Mutating a minibinder against a HigA antidote protein

The target was an addiction module antidote protein of the HigA family, from Pseudomonadota.

Target sequence: MTIRRQDVDAGRIDFKDMMRGSRKVYLPHPGRILMQEWLEPLDISAYRLAHELAVPLSRISAILNGKRSISADTALRLARFFSTSPNLWLGLQQAYDLDQERRLSGRQIESAVHPLGREAA

Starting binder sequence: SKEEEETLRELEALFKEHFKQFVEAIKRLASSSDGEEREELEAEITQNFAILLILMWNIRQLRRKIAKQ

This is the structural model for those sequences.
Amino acid sequence: MTIRRQDVDAGRIDFKDMMRGSRKVYLPHPGRILMQEWLEPLDISAYRLAHELAVPLSRISAILNGKRSISADTALRLARFFSTSPNLWLGLQQAYDLDQERRLSGRQIESAVHPLGREAA
Amino acid sequence: SKEEEETLRELEALFKEHFKQFVEAIKRLASSSDGEEREELEAEITQNFAILLILMWNIRQLRRKIAKQ
């Protein structure tokens, strides 16, 4: 989706435009993006990052391997260290979480939960 | 494959489109002095940047896959 003022809704990432056509867009865990777009190009190890963020190495390793979510606490630390918005990290995590849950439970949720104002059968 | 190359071109075009919009939002933020407008523009910039990162991930993965063929 084109980013415009009317497209900004509560800080959500809208990727509906990316889903059009014949292509399949993969939403990677934000730890993979952190590794590929920050750590690798800047030659920053997981150990150094954990030290700079003042968090345990096990937290950073789990995030980079896609086994742990970026929490608000981690997002604030990443934002300060890399000079980003904390909402970048939270937004990437939210998009990943929604995509994963939709794949796991989407049809079950749609069957069980109806929009407000719809008559119950 | 031909399908993969078409998909790559589509993703690259989408990246260019969102990059232009990302830059435009940054320019508008630079000239804005209204706090509410600035907050909305910062959210717009962040959302567009996240979209660009996701597109870049997919473009790189697809380029790597095509290169192995």

The structures and changes in binding that follow were all computed, and none was measured.

We began with the starting binder as the parent, the design to beat. Under L55F and N58V, both in its second helix, predicted affinity moved downward. F55 still lay against target M18, as the leucine had. But N58 had hydrogen-bonded to the backbone of target Y26, which a valine side chain cannot do, and V58 kept only the contact with target V25. The binder also shifted. The lost bond was a plausible cause, though the mutations were not separated.

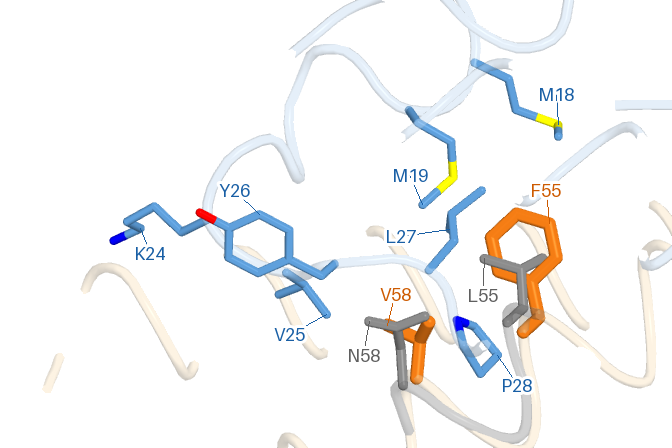
Binder N58V and L55F near target M18, V25 and Y26, with old side chains gray, new ones orange and target residues blue. Here and below, any dashes link polar atoms that lie close in one sampled model; the description keeps to bonds found in a majority of the models.

Next we introduced Q47L and A50I into the same helix, and what we got was an improvement in predicted binding. Leucine traded the glutamine's contact with target I13 for I3 and V8. Alanine had touched target I13 and L92, while the larger isoleucine reached F15, L88, G91 and L92. Together they probably filled this hydrophobic surface better. This candidate became the parent.

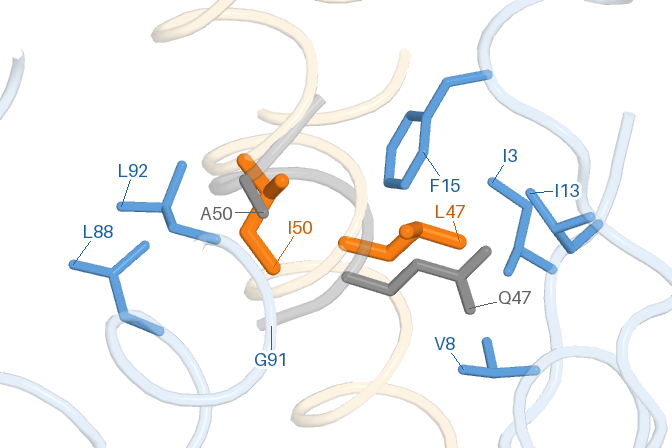
Binder A50I and Q47L among target I3, V8, F15, L88 and L92.

As for L47Y with N58S, that candidate was predicted to bind far more loosely than the parent. Leucine had met target I3 and V8, and asparagine had bonded to the Y26 backbone. The new complex could not be placed reliably, so we had no contacts to explain the drop, and we kept the parent.

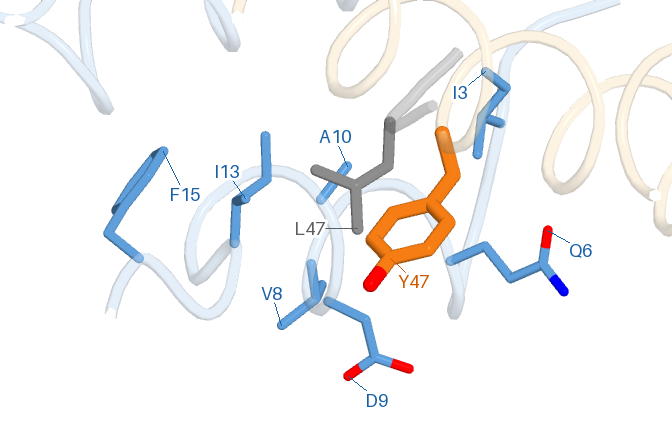
Binder L47Y near target I3, V8 and I13.

The effect of T7F and M56R on predicted binding, judged against the parent, was an improvement. In the binder's first helix, T7 had lacked a stable partner, whereas phenylalanine rested against target M18, R23 and K24. In the second, M56 had only grazed target E37, whereas arginine formed a salt bridge with it, as binder R60 lost its own. Binder E6 also paired with target R23. Either mutation could have supplied the gain, and both passed into the new parent.

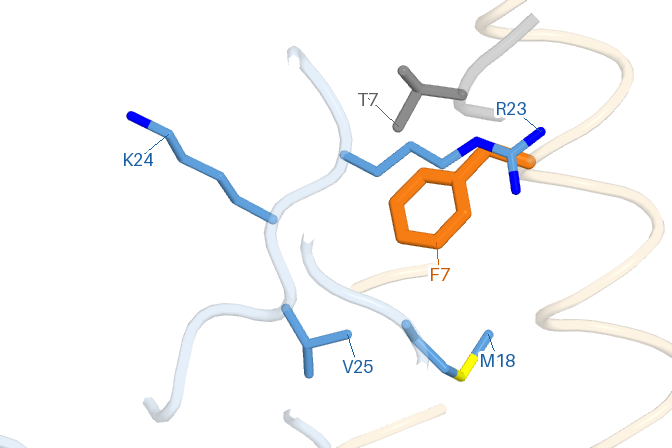
Binder T7F beside target M18, R23 and K24.

Computationally, the binder carrying L14R and W57F bound comparably to the parent, which stayed. Position 14, in the first helix, exchanged hydrophobic contact with target F15 and M18 for a hydrogen bond to the D17 backbone. F57 kept the tryptophan's contacts with target P28, R32 and Q36 and added Y26, so a smaller ring seemed able to serve there.

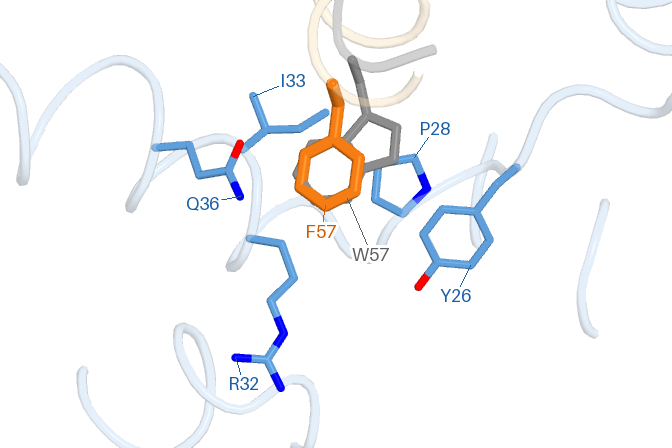
Binder W57F near target Y26, P28, R32 and Q36.

With E6W and F7Q, there was reason to expect neither stronger nor weaker binding, and neither was kept. Tryptophan lost the salt bridge to target R23 and found no replacement. Glutamine merely brushed target S22 and R23, where phenylalanine had fitted closely. Binder L47, I50 and I51 gained hydrophobic contacts, which may have compensated.

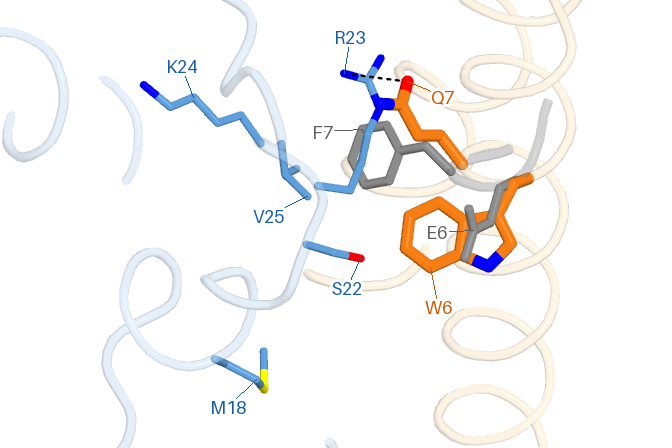
Binder F7Q and E6W near target M18, S22, R23 and K24.

Under A43G and L53T, both in the second helix, predicted affinity fell steeply, and we discarded the pair. A43 had hardly reached target V8, and glycine made no lasting contact. L53 had sat against target I33, E37 and W38; threonine kept I33 and W38 and gained L92, but lost E37, as did binder R56. A smaller, polar side chain may have filled the site poorly, though both replacements also tend to weaken helices.

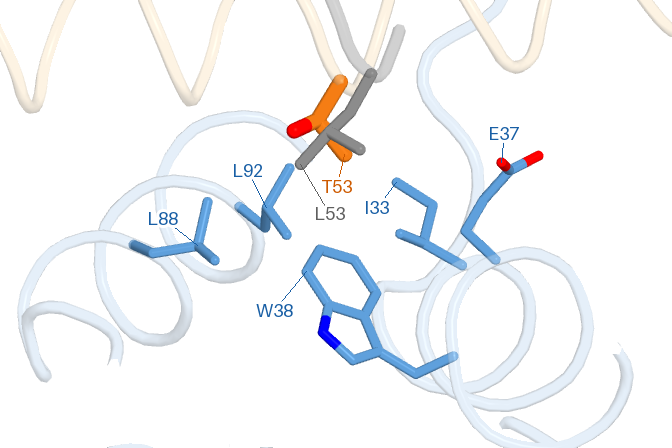
Binder L53T among target I33, E37, W38 and L92.

When we introduced F7Q and Q21S into the first helix, we got no shift in predicted binding and kept the parent. This time Q7 hydrogen-bonded to target S22 and the K24 backbone in place of the ring's packing, while S21 gave up faint contact with target M1, T2 and I3. Phenylalanine again looked replaceable, hinting that M56R had mattered in the earlier gain, without proving it.

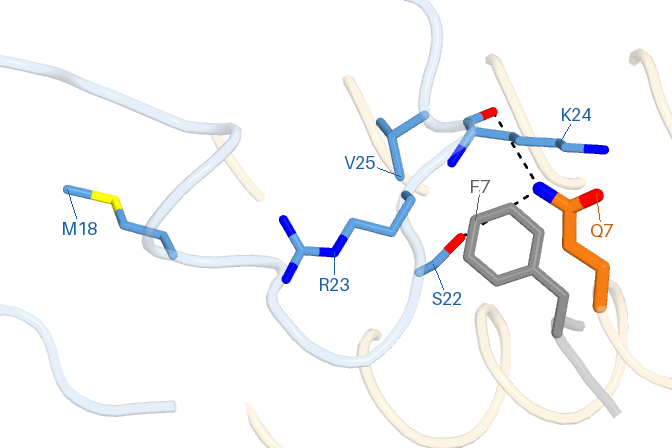
Binder F7Q near target S22, R23 and K24.

Regarding E17V and E40Q, the modelled binder held the target about as tightly as the parent, which stayed. Valine, in the first helix, lost contact with target M1. Glutamine, in the second, lacked the charge to keep the salt bridge with target R5. Both contacts appeared dispensable.

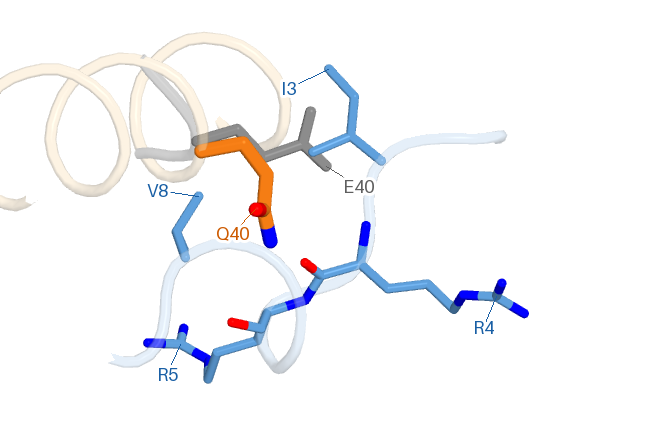
Binder E40Q near target I3, R5 and V8.

The predicted effect of L14Q and L53F was a large reduction in binding, so neither was adopted. Q14 left target F15 and M18 and hydrogen-bonded to the M1 backbone. F53 kept target E37 and W38 but lost I33. Since position 14 had already tolerated arginine, suspicion fell on the rigid ring at 53.

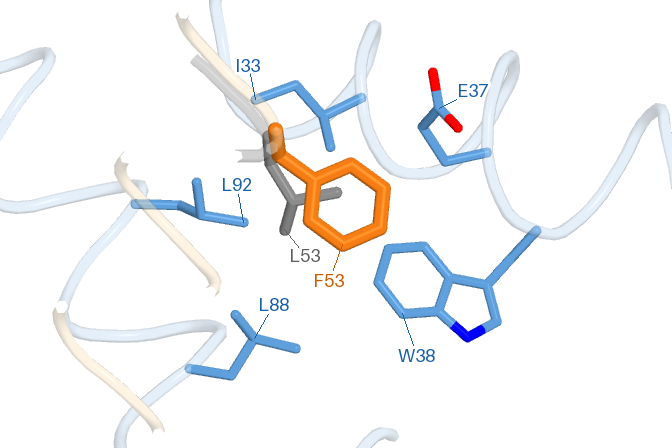
Binder L53F among target I33, E37 and W38.

In the calculations, the binder carrying Q21T and L47Y bound much like the parent and did not replace it. T21 lost the glutamine's faint contacts. Tyrosine gave up the leucine's packing against target I3, V8 and I13 and just skimmed R4. Its tolerance here pointed toward N58S in the earlier collapse, although the parent had changed since then.

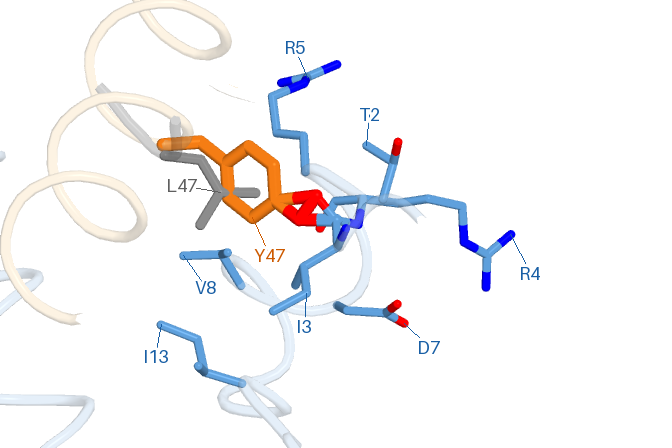
Binder L47Y near target I3, R4, V8 and I13.

E17D with R64H gave us reason to expect unchanged binding, and the parent stood. The shorter aspartate no longer reached target M1, and histidine, late in the second helix, lost the arginine's glancing contact with target Q36. Both positions seemed peripheral.

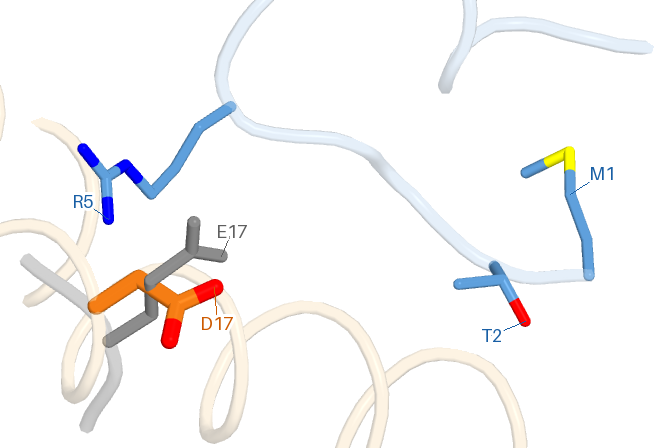
Binder E17D near target M1, T2 and R5.

Under E44R and L53F, predicted affinity dropped sharply, and we set both aside. E44, in the second helix, had scarcely met target V8; arginine lay against it and hydrogen-bonded to the I3 backbone. F53 kept the leucine's partners and added target L88, but binder T46 lost L88 and binder F49 lost W38. The ring may have displaced its neighbours. Position 53 was again the common factor in a large loss, though it was never changed alone.

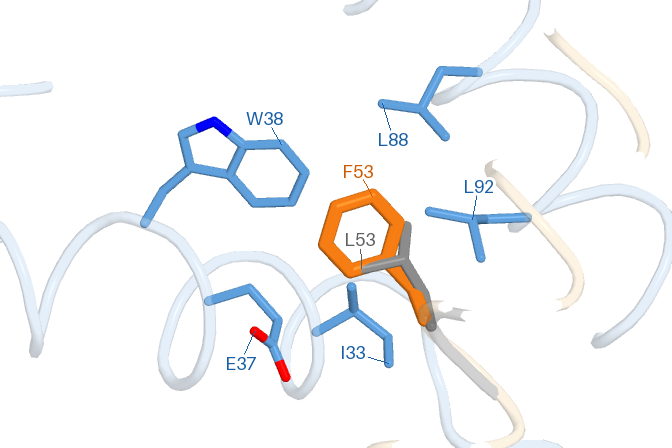
Binder L53F among target I33, E37, W38 and L88.

Introducing E6Y and I50P brought a steep decline in predicted binding, so the parent remained. Tyrosine lost the salt bridge to target R23, as tryptophan had without evident cost. Proline kept target L88 and L92 but lost I13 and G91, and the binder shifted. Proline cannot donate the backbone hydrogen bond a helix needs, which made it the likelier cause.

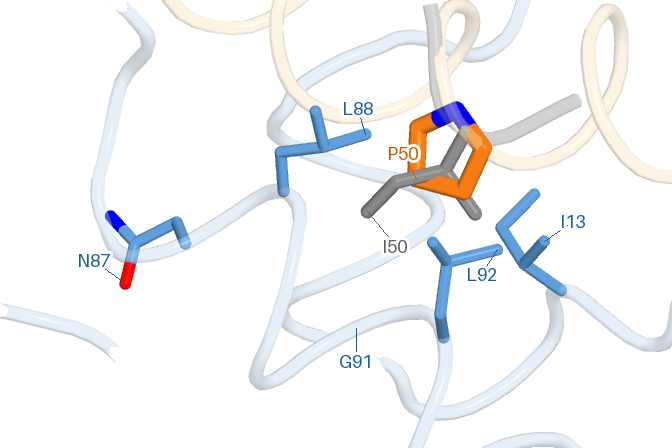
Binder I50P near target I13, L88, G91 and L92.

As for L14M and H18Q, both in the first helix, predicted binding matched the parent's, and we kept neither. Methionine held on to target M18 and swapped F15 for M1. Glutamine lost the histidine's hydrogen bond to the target M1 backbone and only brushed M1 and I3. This grip on the target's amino terminus apparently contributed little.

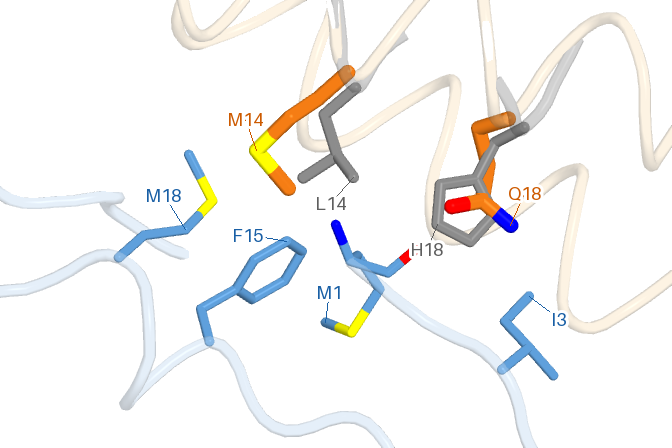
Binder L14M and H18Q near target M1, I3, F15 and M18.

Judged against the parent, the computed effect of L11I and N48M was neutral, and the parent stayed. Isoleucine, in the first helix, lost the leucine's contact with target M18. Methionine, in the second, met target I3 just as asparagine had, so the extra hydrophobicity brought no evident benefit.

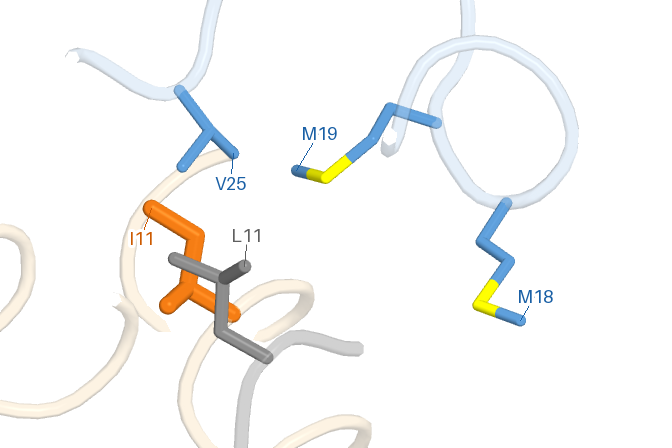
Binder L11I near target M18, M19 and V25.

Computationally, the candidate with Q21A and E40R bound comparably to the parent and was not carried forward. Alanine shed only marginal contacts. Arginine replaced the salt bridge to target R5 with a like charge nearby. That even this was tolerated suggested an exposed site, where water could screen the charges.

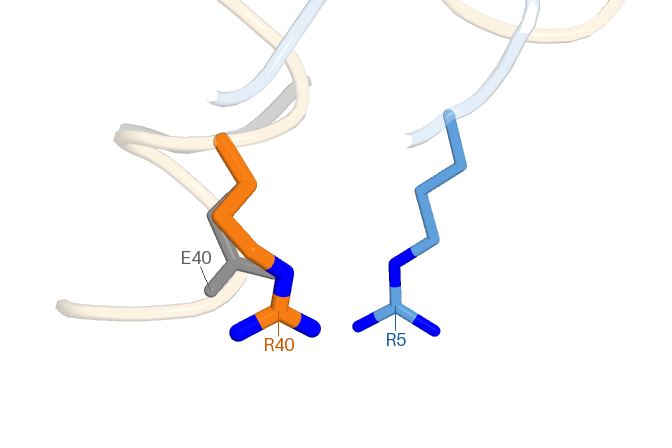
Binder E40R beside target R5.

For E10I and L11Y, there was reason to expect weaker binding, so we kept the parent. Isoleucine lost the salt bridge to target R23, binder E6 lost its bridge too, and tyrosine met target V25 instead of M18. Other candidates had lost both bridges, or that M18 contact, without penalty. The bulk of tyrosine may have mattered, but the contacts did not settle it.

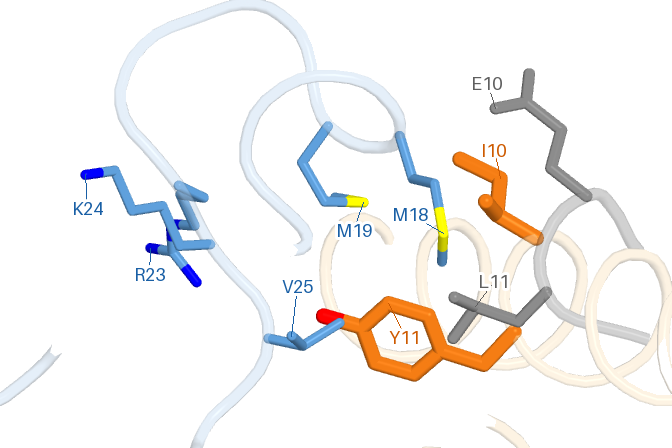
Binder L11Y and E10I near target M18, R23 and V25.

Under E3Q and E6D, near the binder's amino terminus, predicted affinity did not move, and neither was kept. Position 3 had grazed target S22 and R23 and now grazed only R23. Aspartate kept the negative charge but lost the salt bridge to R23, presumably for lack of reach.

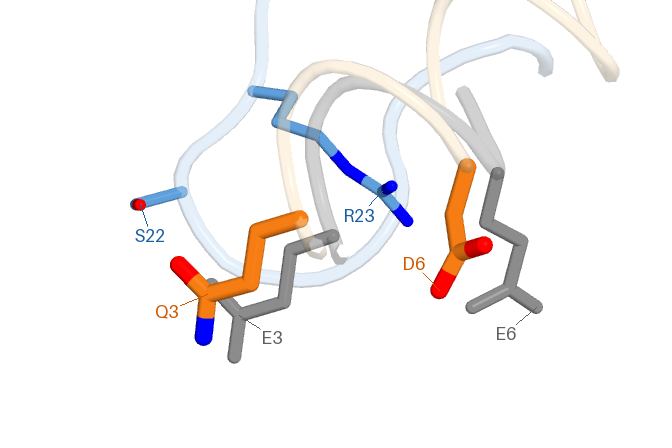
Binder E3Q and E6D near target S22 and R23.

The best design overall was therefore the parent carrying T7F, Q47L, A50I and M56R. It was predicted to bind far better than the start, with a confidently modelled interface.

Final binder sequence: SKEEEEFLRELEALFKEHFKQFVEAIKRLASSSDGEEREELEAEITLNFIILLILRWNIRQLRRKIAKQ

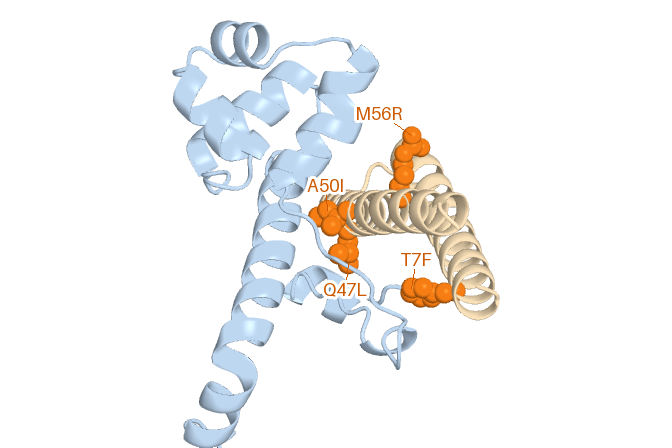
The final complex, with the target pale blue, the binder pale orange and the side chains that differ from the start as orange spheres.

So what did this target want? The predictions favored a hydrophobic face on the binder's second helix. Isoleucine at 50 covered target I13, L88, G91 and L92, and leucine at 53 fitted against I33, E37 and W38, with F49 alongside. Leucine at 47 reached target I3, V8 and I13, though it proved replaceable, while binder I51, I54 and L55 gathered around target F15. Further along, the favored arrangement had arginine at 56 facing target E37, an aromatic ring at 57 against P28, R32 and Q36, and asparagine at 58 bonding to the Y26 backbone. The first helix was more forgiving, accepting either phenylalanine or glutamine at 7, and the outer salt bridges to target R5 and R23 seemed to count for little.

The predictions argued against proline at 50, threonine or phenylalanine at 53, valine or serine at 58, and, less clearly, E10I with L11Y. Because every mutation came with a partner, these preferences remained inferences, with the most repeated support for keeping leucine at 53.